# Nanobody mutations at the interface with a colicin immunity protein

The target was a colicin immunity protein from Enterobacterales.

Target sequence: MSIYLKDYIDSFIEKKITADEFADSYMSKWKCERDGNLLEKDEDHLSELLSSTFCLADMYNPDDDREEYELNEDQLRDGINKLVLDYLTKK

Starting nanobody, numbered sequentially along the chain: QVQLVESGGGLVRPGGSLRLSCAASGSISDSARRGWYRQAPGKQRELVARILGYIRTNYADSVKGRFTISRDNAKNAVYLQMNSLKPEDTAVYYCNARERFGGRAEYWGQGTQVTVSS

Folding the sequences together gives this model.
Amino acid sequence: MSIYLKDYIDSFIEKKITADEFADSYMSKWKCERDGNLLEKDEDHLSELLSSTFCLADMYNPDDDREEYELNEDQLRDGINKLVLDYLTKK
Amino acid sequence: QVQLVESGGGLVRPGGSLRLSCAASGSISDSARRGWYRQAPGKQRELVARILGYIRTNYADSVKGRFTISRDNAKNAVYLQMNSLKPEDTAVYYCNARERFGGRAEYWGQGTQVTVSS
């Protein structure tokens, strides 16, 4: 059901969209699916990937005033890439 | 084009409580950083409390356990509950909003005075 969120992750990993565009749109789409009870229908492994990606996107900060726990674009992509690899190897 | 207006400041005795409110006159994204800063006479403006997006908050050490920031997205409002107030909390309190994406606009309120004195 959450194919749109997974496709969006793939587009970001493949550098087809910017980190600003990804983080903003992904979090908005994720909240929309949550409010529509669509996330509850995802398999456990996919649900984990999508929720963990939301958390990383929320830590993304494009500006120079990043706190230590916040992520720049490269760190965001690397973190999500690791989540995707974990998802693929556990399925 | 977005204006922030603080309210709820005033004079209160030590140990008392105040609740500050920050209203916005325009659209601010739910993902925006929202916060409260303060400036005492002769001092630099300092962070008091900040909502760092959807999940995380940050507090100055001097207010942890006494102050609570909260957000009501439906009302486009941010609040600061200030308990156990001390004379050292006397300052002008400013509300701040900073967009994370797009033009990354930043907005400041004009400030509200909080005075803690016996």

All structures and effects on binding were predicted by computer, and none was measured.

## CDR3 and its neighbouring loops

Candidate 1 combined F101→D and R104→V in the binder's CDR3 and came out far behind the parent, the starting design, in the prediction. F101 had rested against target D20, A23, D24, M27 and Y60, while R104 had formed salt bridges with target D20 and D63. The variant could not be placed reliably, plausibly because it added an acid and removed a positive charge beside an acidic surface.

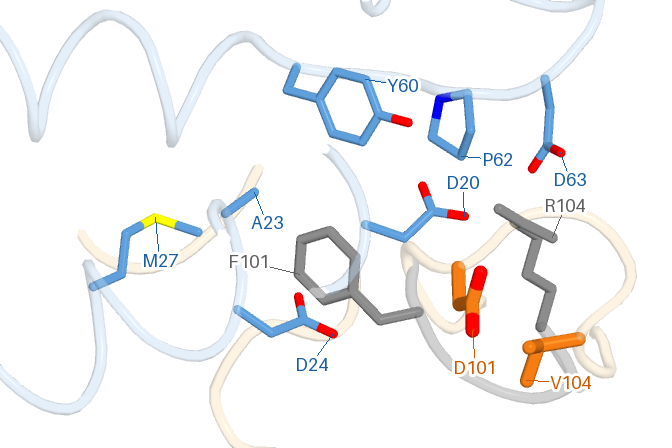
F101→D and R104→V near target D20, D24, M27 and D63, with old side chains gray, new ones orange and target residues blue. Throughout, dashed lines are the polar contacts of just the one model drawn; only those that persist from model to model count as bonds in the text.

With I55→L in CDR2 and R100→E in CDR3, the modelled interaction got much weaker. I55 had lain against target F54, C55 and D58. R100 had paired with the charge of target D58 and hydrogen-bonded to the backbone of D58 and Y60. No dependable pose emerged, and the charge reversal beside D58 seemed the likelier cause.

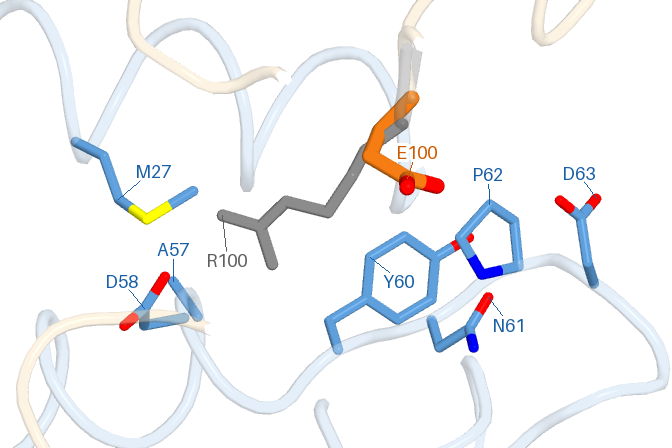
R100→E near target D58 and Y60, with the variant overlaid on the parent's pose.

Candidate 3, carrying R33→W in CDR1 and Y54→F in CDR2, was predicted to bind more weakly. R33 had bridged to target D65 and E70, and binder Y54 had nestled among target M27, K31, F54 and D58, hydrogen-bonding to K31. The new position was uncertain, and either the missing charge or the missing hydroxyl could have mattered.

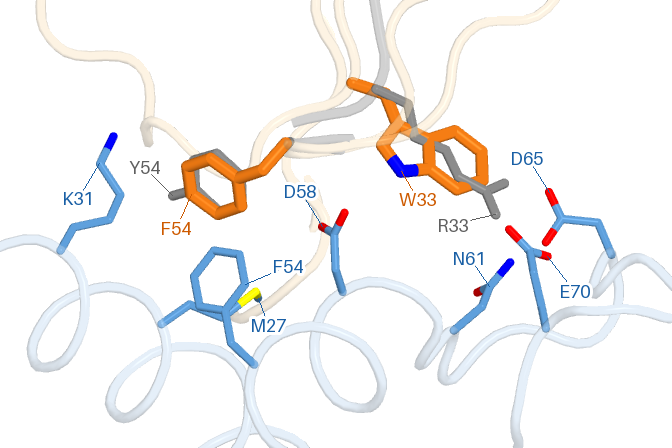
Y54→F and R33→W near target K31, F54, D65 and E70.

The CDR3 pair R98→E and R104→N fell far behind in the prediction. R98 had made salt bridges with target D63 and D65, and R104 with D20 and D63. Trading two positive charges for an acid and a neutral amide probably suited these aspartates poorly, although no trustworthy structure was obtained.

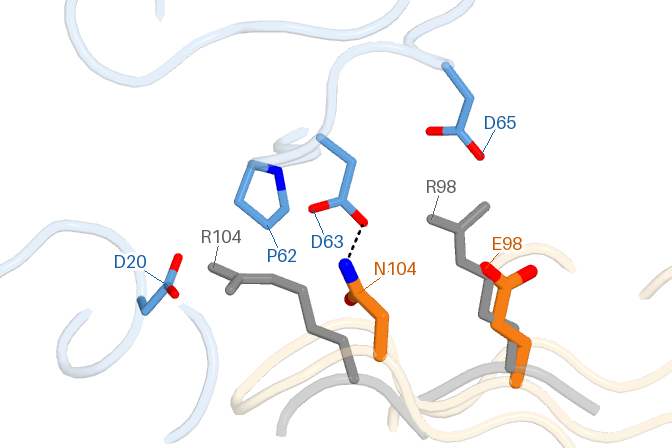
R104→N and R98→E near target D20, D63 and D65.

R100→Y alone made the modelled interaction much weaker and left the pose unresolved. Tyrosine has neither the charge that had paired with target D58 nor arginine's several hydrogen-bond donors. This single mutation showed that position 100 was sensitive even without a charge reversal.

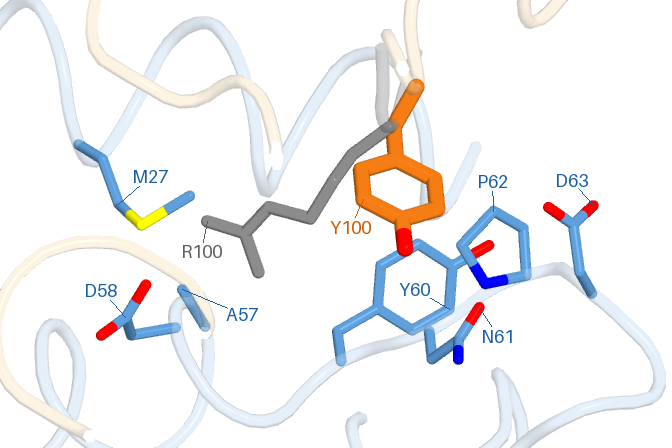
R100→Y near target D58 and Y60, superimposed on the parent's pose.

## The target's acidic loop and its surroundings

Candidate 6 introduced R50→L and L52→F in CDR2 and was predicted to bind far more weakly. R50 had formed a salt bridge with target E67, and L52 had leaned on target Y69. Without a settled pose, the loss of charge could not be separated from the added bulk.

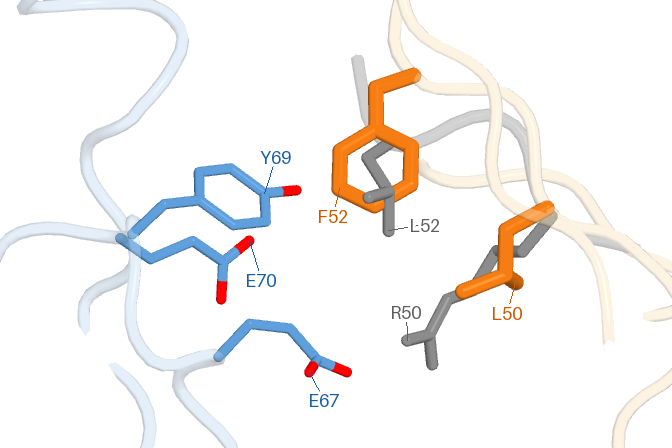
L52→F and R50→L near target E67, Y69 and E70, laid over the parent's pose.

D30→V in CDR1 with R98→M in CDR3 also came out far behind in the prediction. D30 had paired with target K31, and R98 with target D63 and D65. Neither nonpolar replacement could make such salt bridges, which may explain why no convincing complex was found.

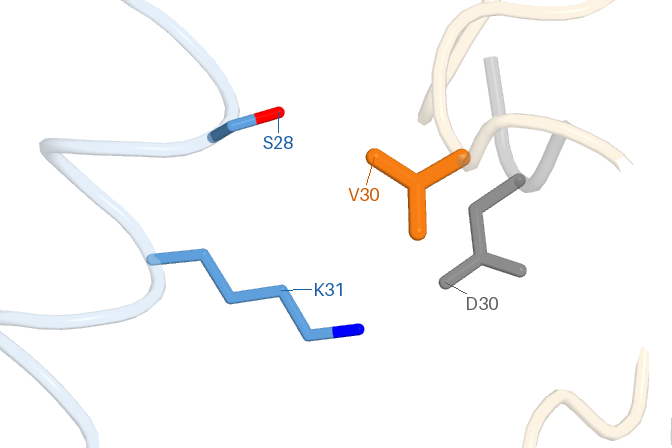
D30→V near target S28 and K31.

When R50→Y was tested alone, the modelled interaction got weaker. The arginine had reached target E67, whereas the variant had no well-defined placement. A neutral ring was presumably a poorer match for this acidic loop.

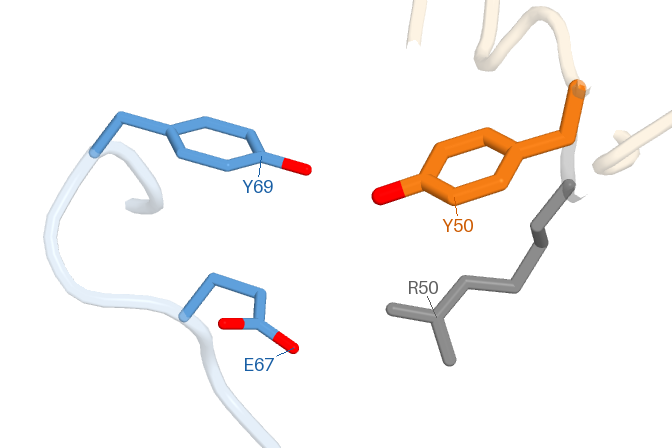
R50→Y near target E67 and Y69.

Candidate 9 joined R33→K with I55→L, came out ahead in the prediction and became the parent. Where R33 had bridged to target D65 and E70, K33 paired with D63 and D65 and hydrogen-bonded to N61. L55 kept isoleucine's packing against target F54, C55 and D58, along with the backbone hydrogen bond to D58. The visible changes were at position 33, but neither mutation was tested alone. Leucine's acceptance here reinforced the suspicion that R100→E had driven the loss in candidate 2.

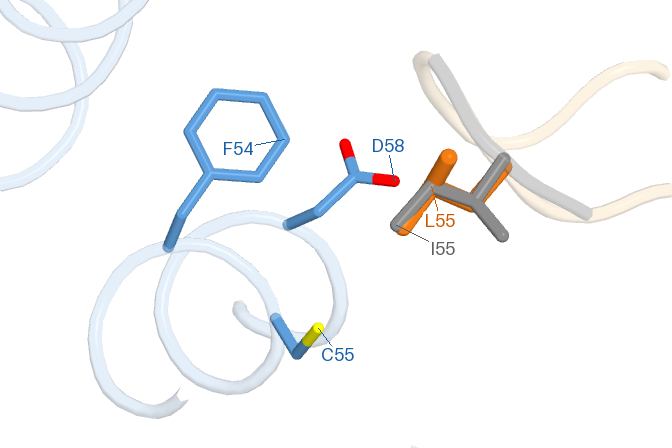
I55→L beside target F54, C55 and D58.

On this new parent, R50→Y was again predicted to bind more weakly. R50 had now been paired with target D65, and the tyrosine variant once more lacked a reliable pose. The agreement between two backgrounds suggested a preference for positive charge here, whichever acid lay closest.

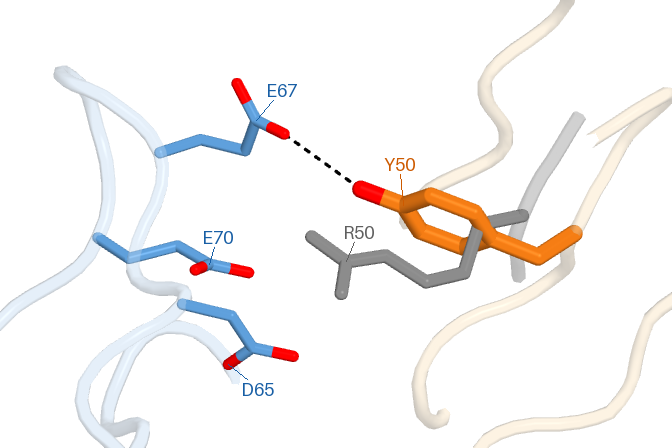
R50→Y near target D65, E67 and E70.

L52→F together with R100→K left candidate 11 far behind in the prediction, with its placement in doubt. L52 had contacted target Y69, and R100 had engaged target D58 and Y60. Lysine kept the charge but may have been unable to reproduce arginine's backbone hydrogen bonds. However, L52→F had also appeared in candidate 6 and could have contributed.

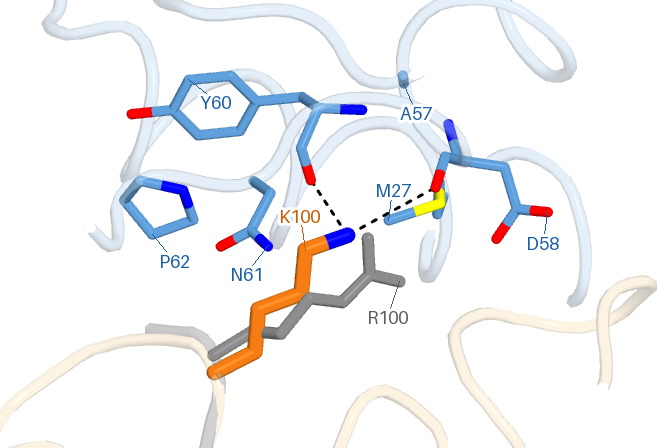
R100→K near target D58, Y60 and P62.

With R50→K and R98→K, the modelled interaction got stronger, and both mutations were carried forward. R98 had bridged only to target D63 in the parent, whereas K98 reached D63 and D65. K50 gave up arginine's salt bridge with D65 and found no lasting partner. Both positions stayed positive, and lysine may have fitted the acidic loop more easily, but their separate contributions were unknown.

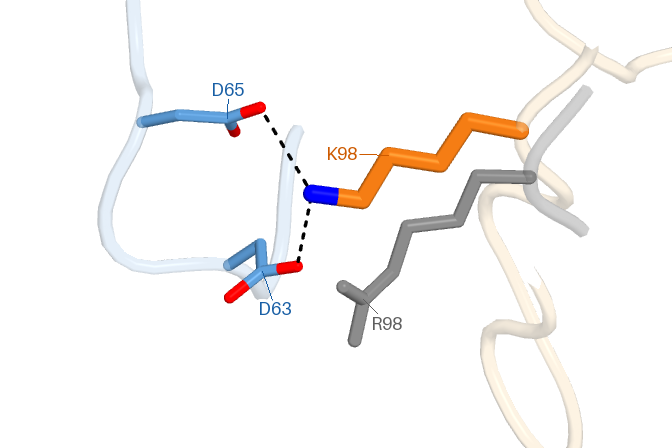
R98→K beside target D63 and D65.

## CDR2 and the helical face

Candidate 13 carried G53→E and L55→V in CDR2 and was predicted to bind much more weakly. G53 had only grazed target D58. E53 gained a salt bridge with target K31 and a backbone hydrogen bond to D58, but brought its negative charge close to that aspartate. The shorter V55 kept none of leucine's contacts with target F54, C55 and D58. The binder shifted, parting its L52 from target Y69 and its Y54 from target M27. Repulsion and lost packing probably outweighed the new bonds.

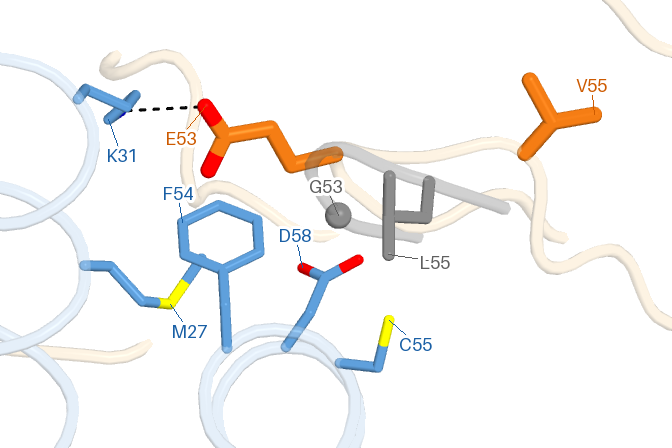
L55→V and G53→E near target K31, F54, C55 and D58.

The pair Y54→Q and L55→W came out behind in the prediction. Q54 only brushed target K31, F54 and D58, where tyrosine had packed and hydrogen-bonded. W55 made just marginal contact with target D58, despite being larger than leucine. This patch appeared to need a matching shape more than extra size.

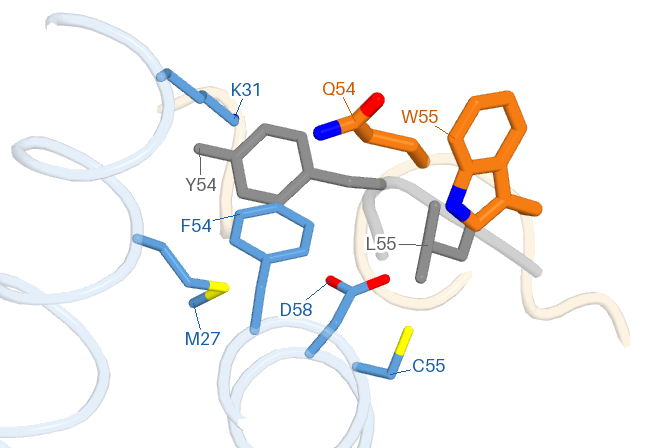
Y54→Q and L55→W near target M27, K31, F54 and D58.

L52→H with L55→F made the modelled interaction much weaker. H52 exchanged leucine's contact with target Y69 for packing against N61 and E70, plus hydrogen bonds to E70 and the D58 backbone. F55 retained target F54 and D58 but lost C55. Since several polar contacts were gained, the contacts did not readily explain so large a drop.

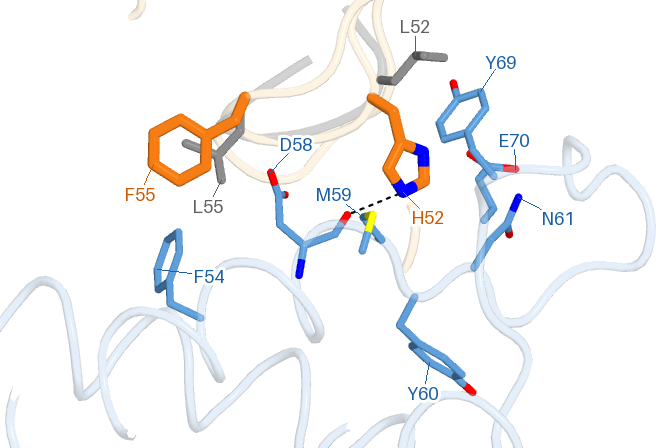
L55→F and L52→H near target F54, D58, N61, Y69 and E70.

## Contacts around target M27 and D58

Candidate 16 combined S31→V in CDR1 with R104→G in CDR3 and was predicted to bind far more weakly. Binder S31 had skimmed target D24, while V31 packed against M27. R104 had been only loosely associated with target D20, P62 and D63 in this parent, and glycine kept a faint contact with D63. Binder Y54 gained a hydrogen bond to target R34 but lost its packing against M27 and D58 and its hydrogen bond to K31. That disturbance, or the reduced positive charge, may have been responsible.

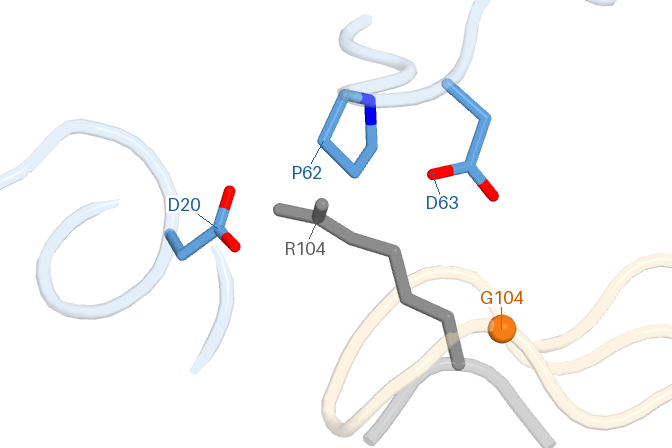
R104→G near target D20, P62 and D63.

R100→H and F101→N together fell far behind in the prediction and gave no credible pose. R100 had held target D58 through a salt bridge and a backbone hydrogen bond, and F101 had covered target D20, A23, D24, M27, Y60 and P62. A largely neutral histidine and a small amide were unlikely to replace either role.

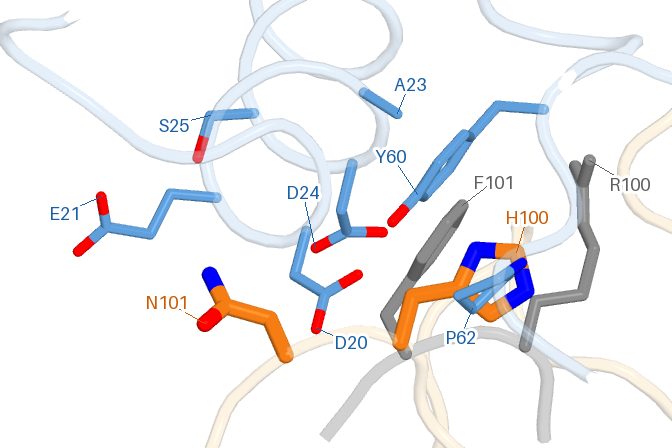
F101→N and R100→H near target D20, A23, D24, Y60 and P62.

R56→Y alone in CDR2 was predicted to bind more tightly and was retained. R56 had contacted only target Y69 in the parent. Tyrosine packed against target D58, M59 and Y69 and hydrogen-bonded to the C55 backbone. Elsewhere, binder K33 switched from target E70 to N61, D63 and D65, L52 left Y69, and K98 lost its bridge to D65. Because the arginine had made no salt bridge, a ring that both packed and hydrogen-bonded probably used this site better.

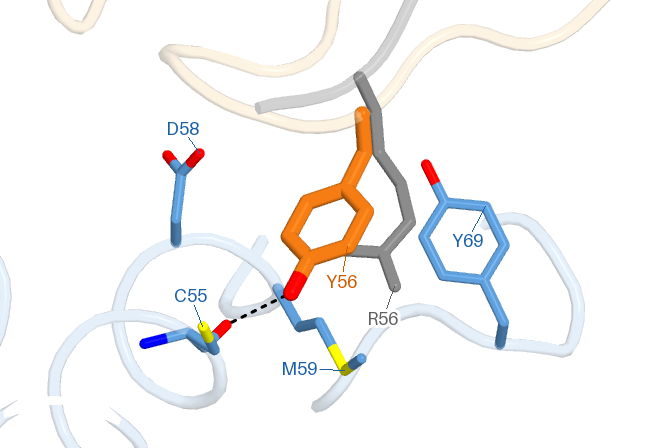
R56→Y beside target C55, D58, M59 and Y69.

## The complete interface

The best design was candidate 18, which carried R33→K, R50→K, I55→L, R56→Y and R98→K. It came out far ahead of the starting nanobody in the prediction, and its interface was modelled with confidence.

Final sequence: QVQLVESGGGLVRPGGSLRLSCAASGSISDSAKRGWYRQAPGKQRELVAKILGYLYTNYADSVKGRFTISRDNAKNAVYLQMNSLKPEDTAVYYCNAKERFGGRAEYWGQGTQVTVSS

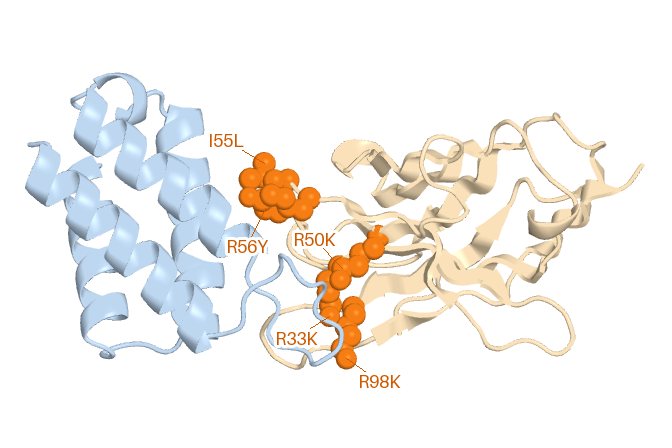
The final complex, with the target pale blue, the binder pale orange and side chains that differ from the start shown as orange spheres.

The predictions favored positive side chains facing the target's acidic residues. In the final model, binder K33 paired with target D63 and D65, K50 with E70, and R104 with D20 and D63, while K98 lay against D63. Lysine served at binder positions 33, 50 and 98. Position 100 favored arginine, which engaged target D58 and the nearby backbone, and every candidate that replaced it fell far behind.

The predictions also favored fitted hydrophobic packing. This came from binder F101 against target A23, M27 and Y60, Y54 against M27, K31 and F54, L55 against F54 and C55, and L52 against M59, N61 and E70. Tyrosine at binder position 56, beside target M59 and Y69, gave the only gain traced to a single mutation.

The predictions disfavored adding acids near the target's aspartates, neutralizing the arginines that formed salt bridges, and placing small polar residues at binder positions 54 or 101. They also went against rings at 50, 52 or 55 and valine at 55. Most of these mutations were tested in pairs, so their individual costs remained uncertain.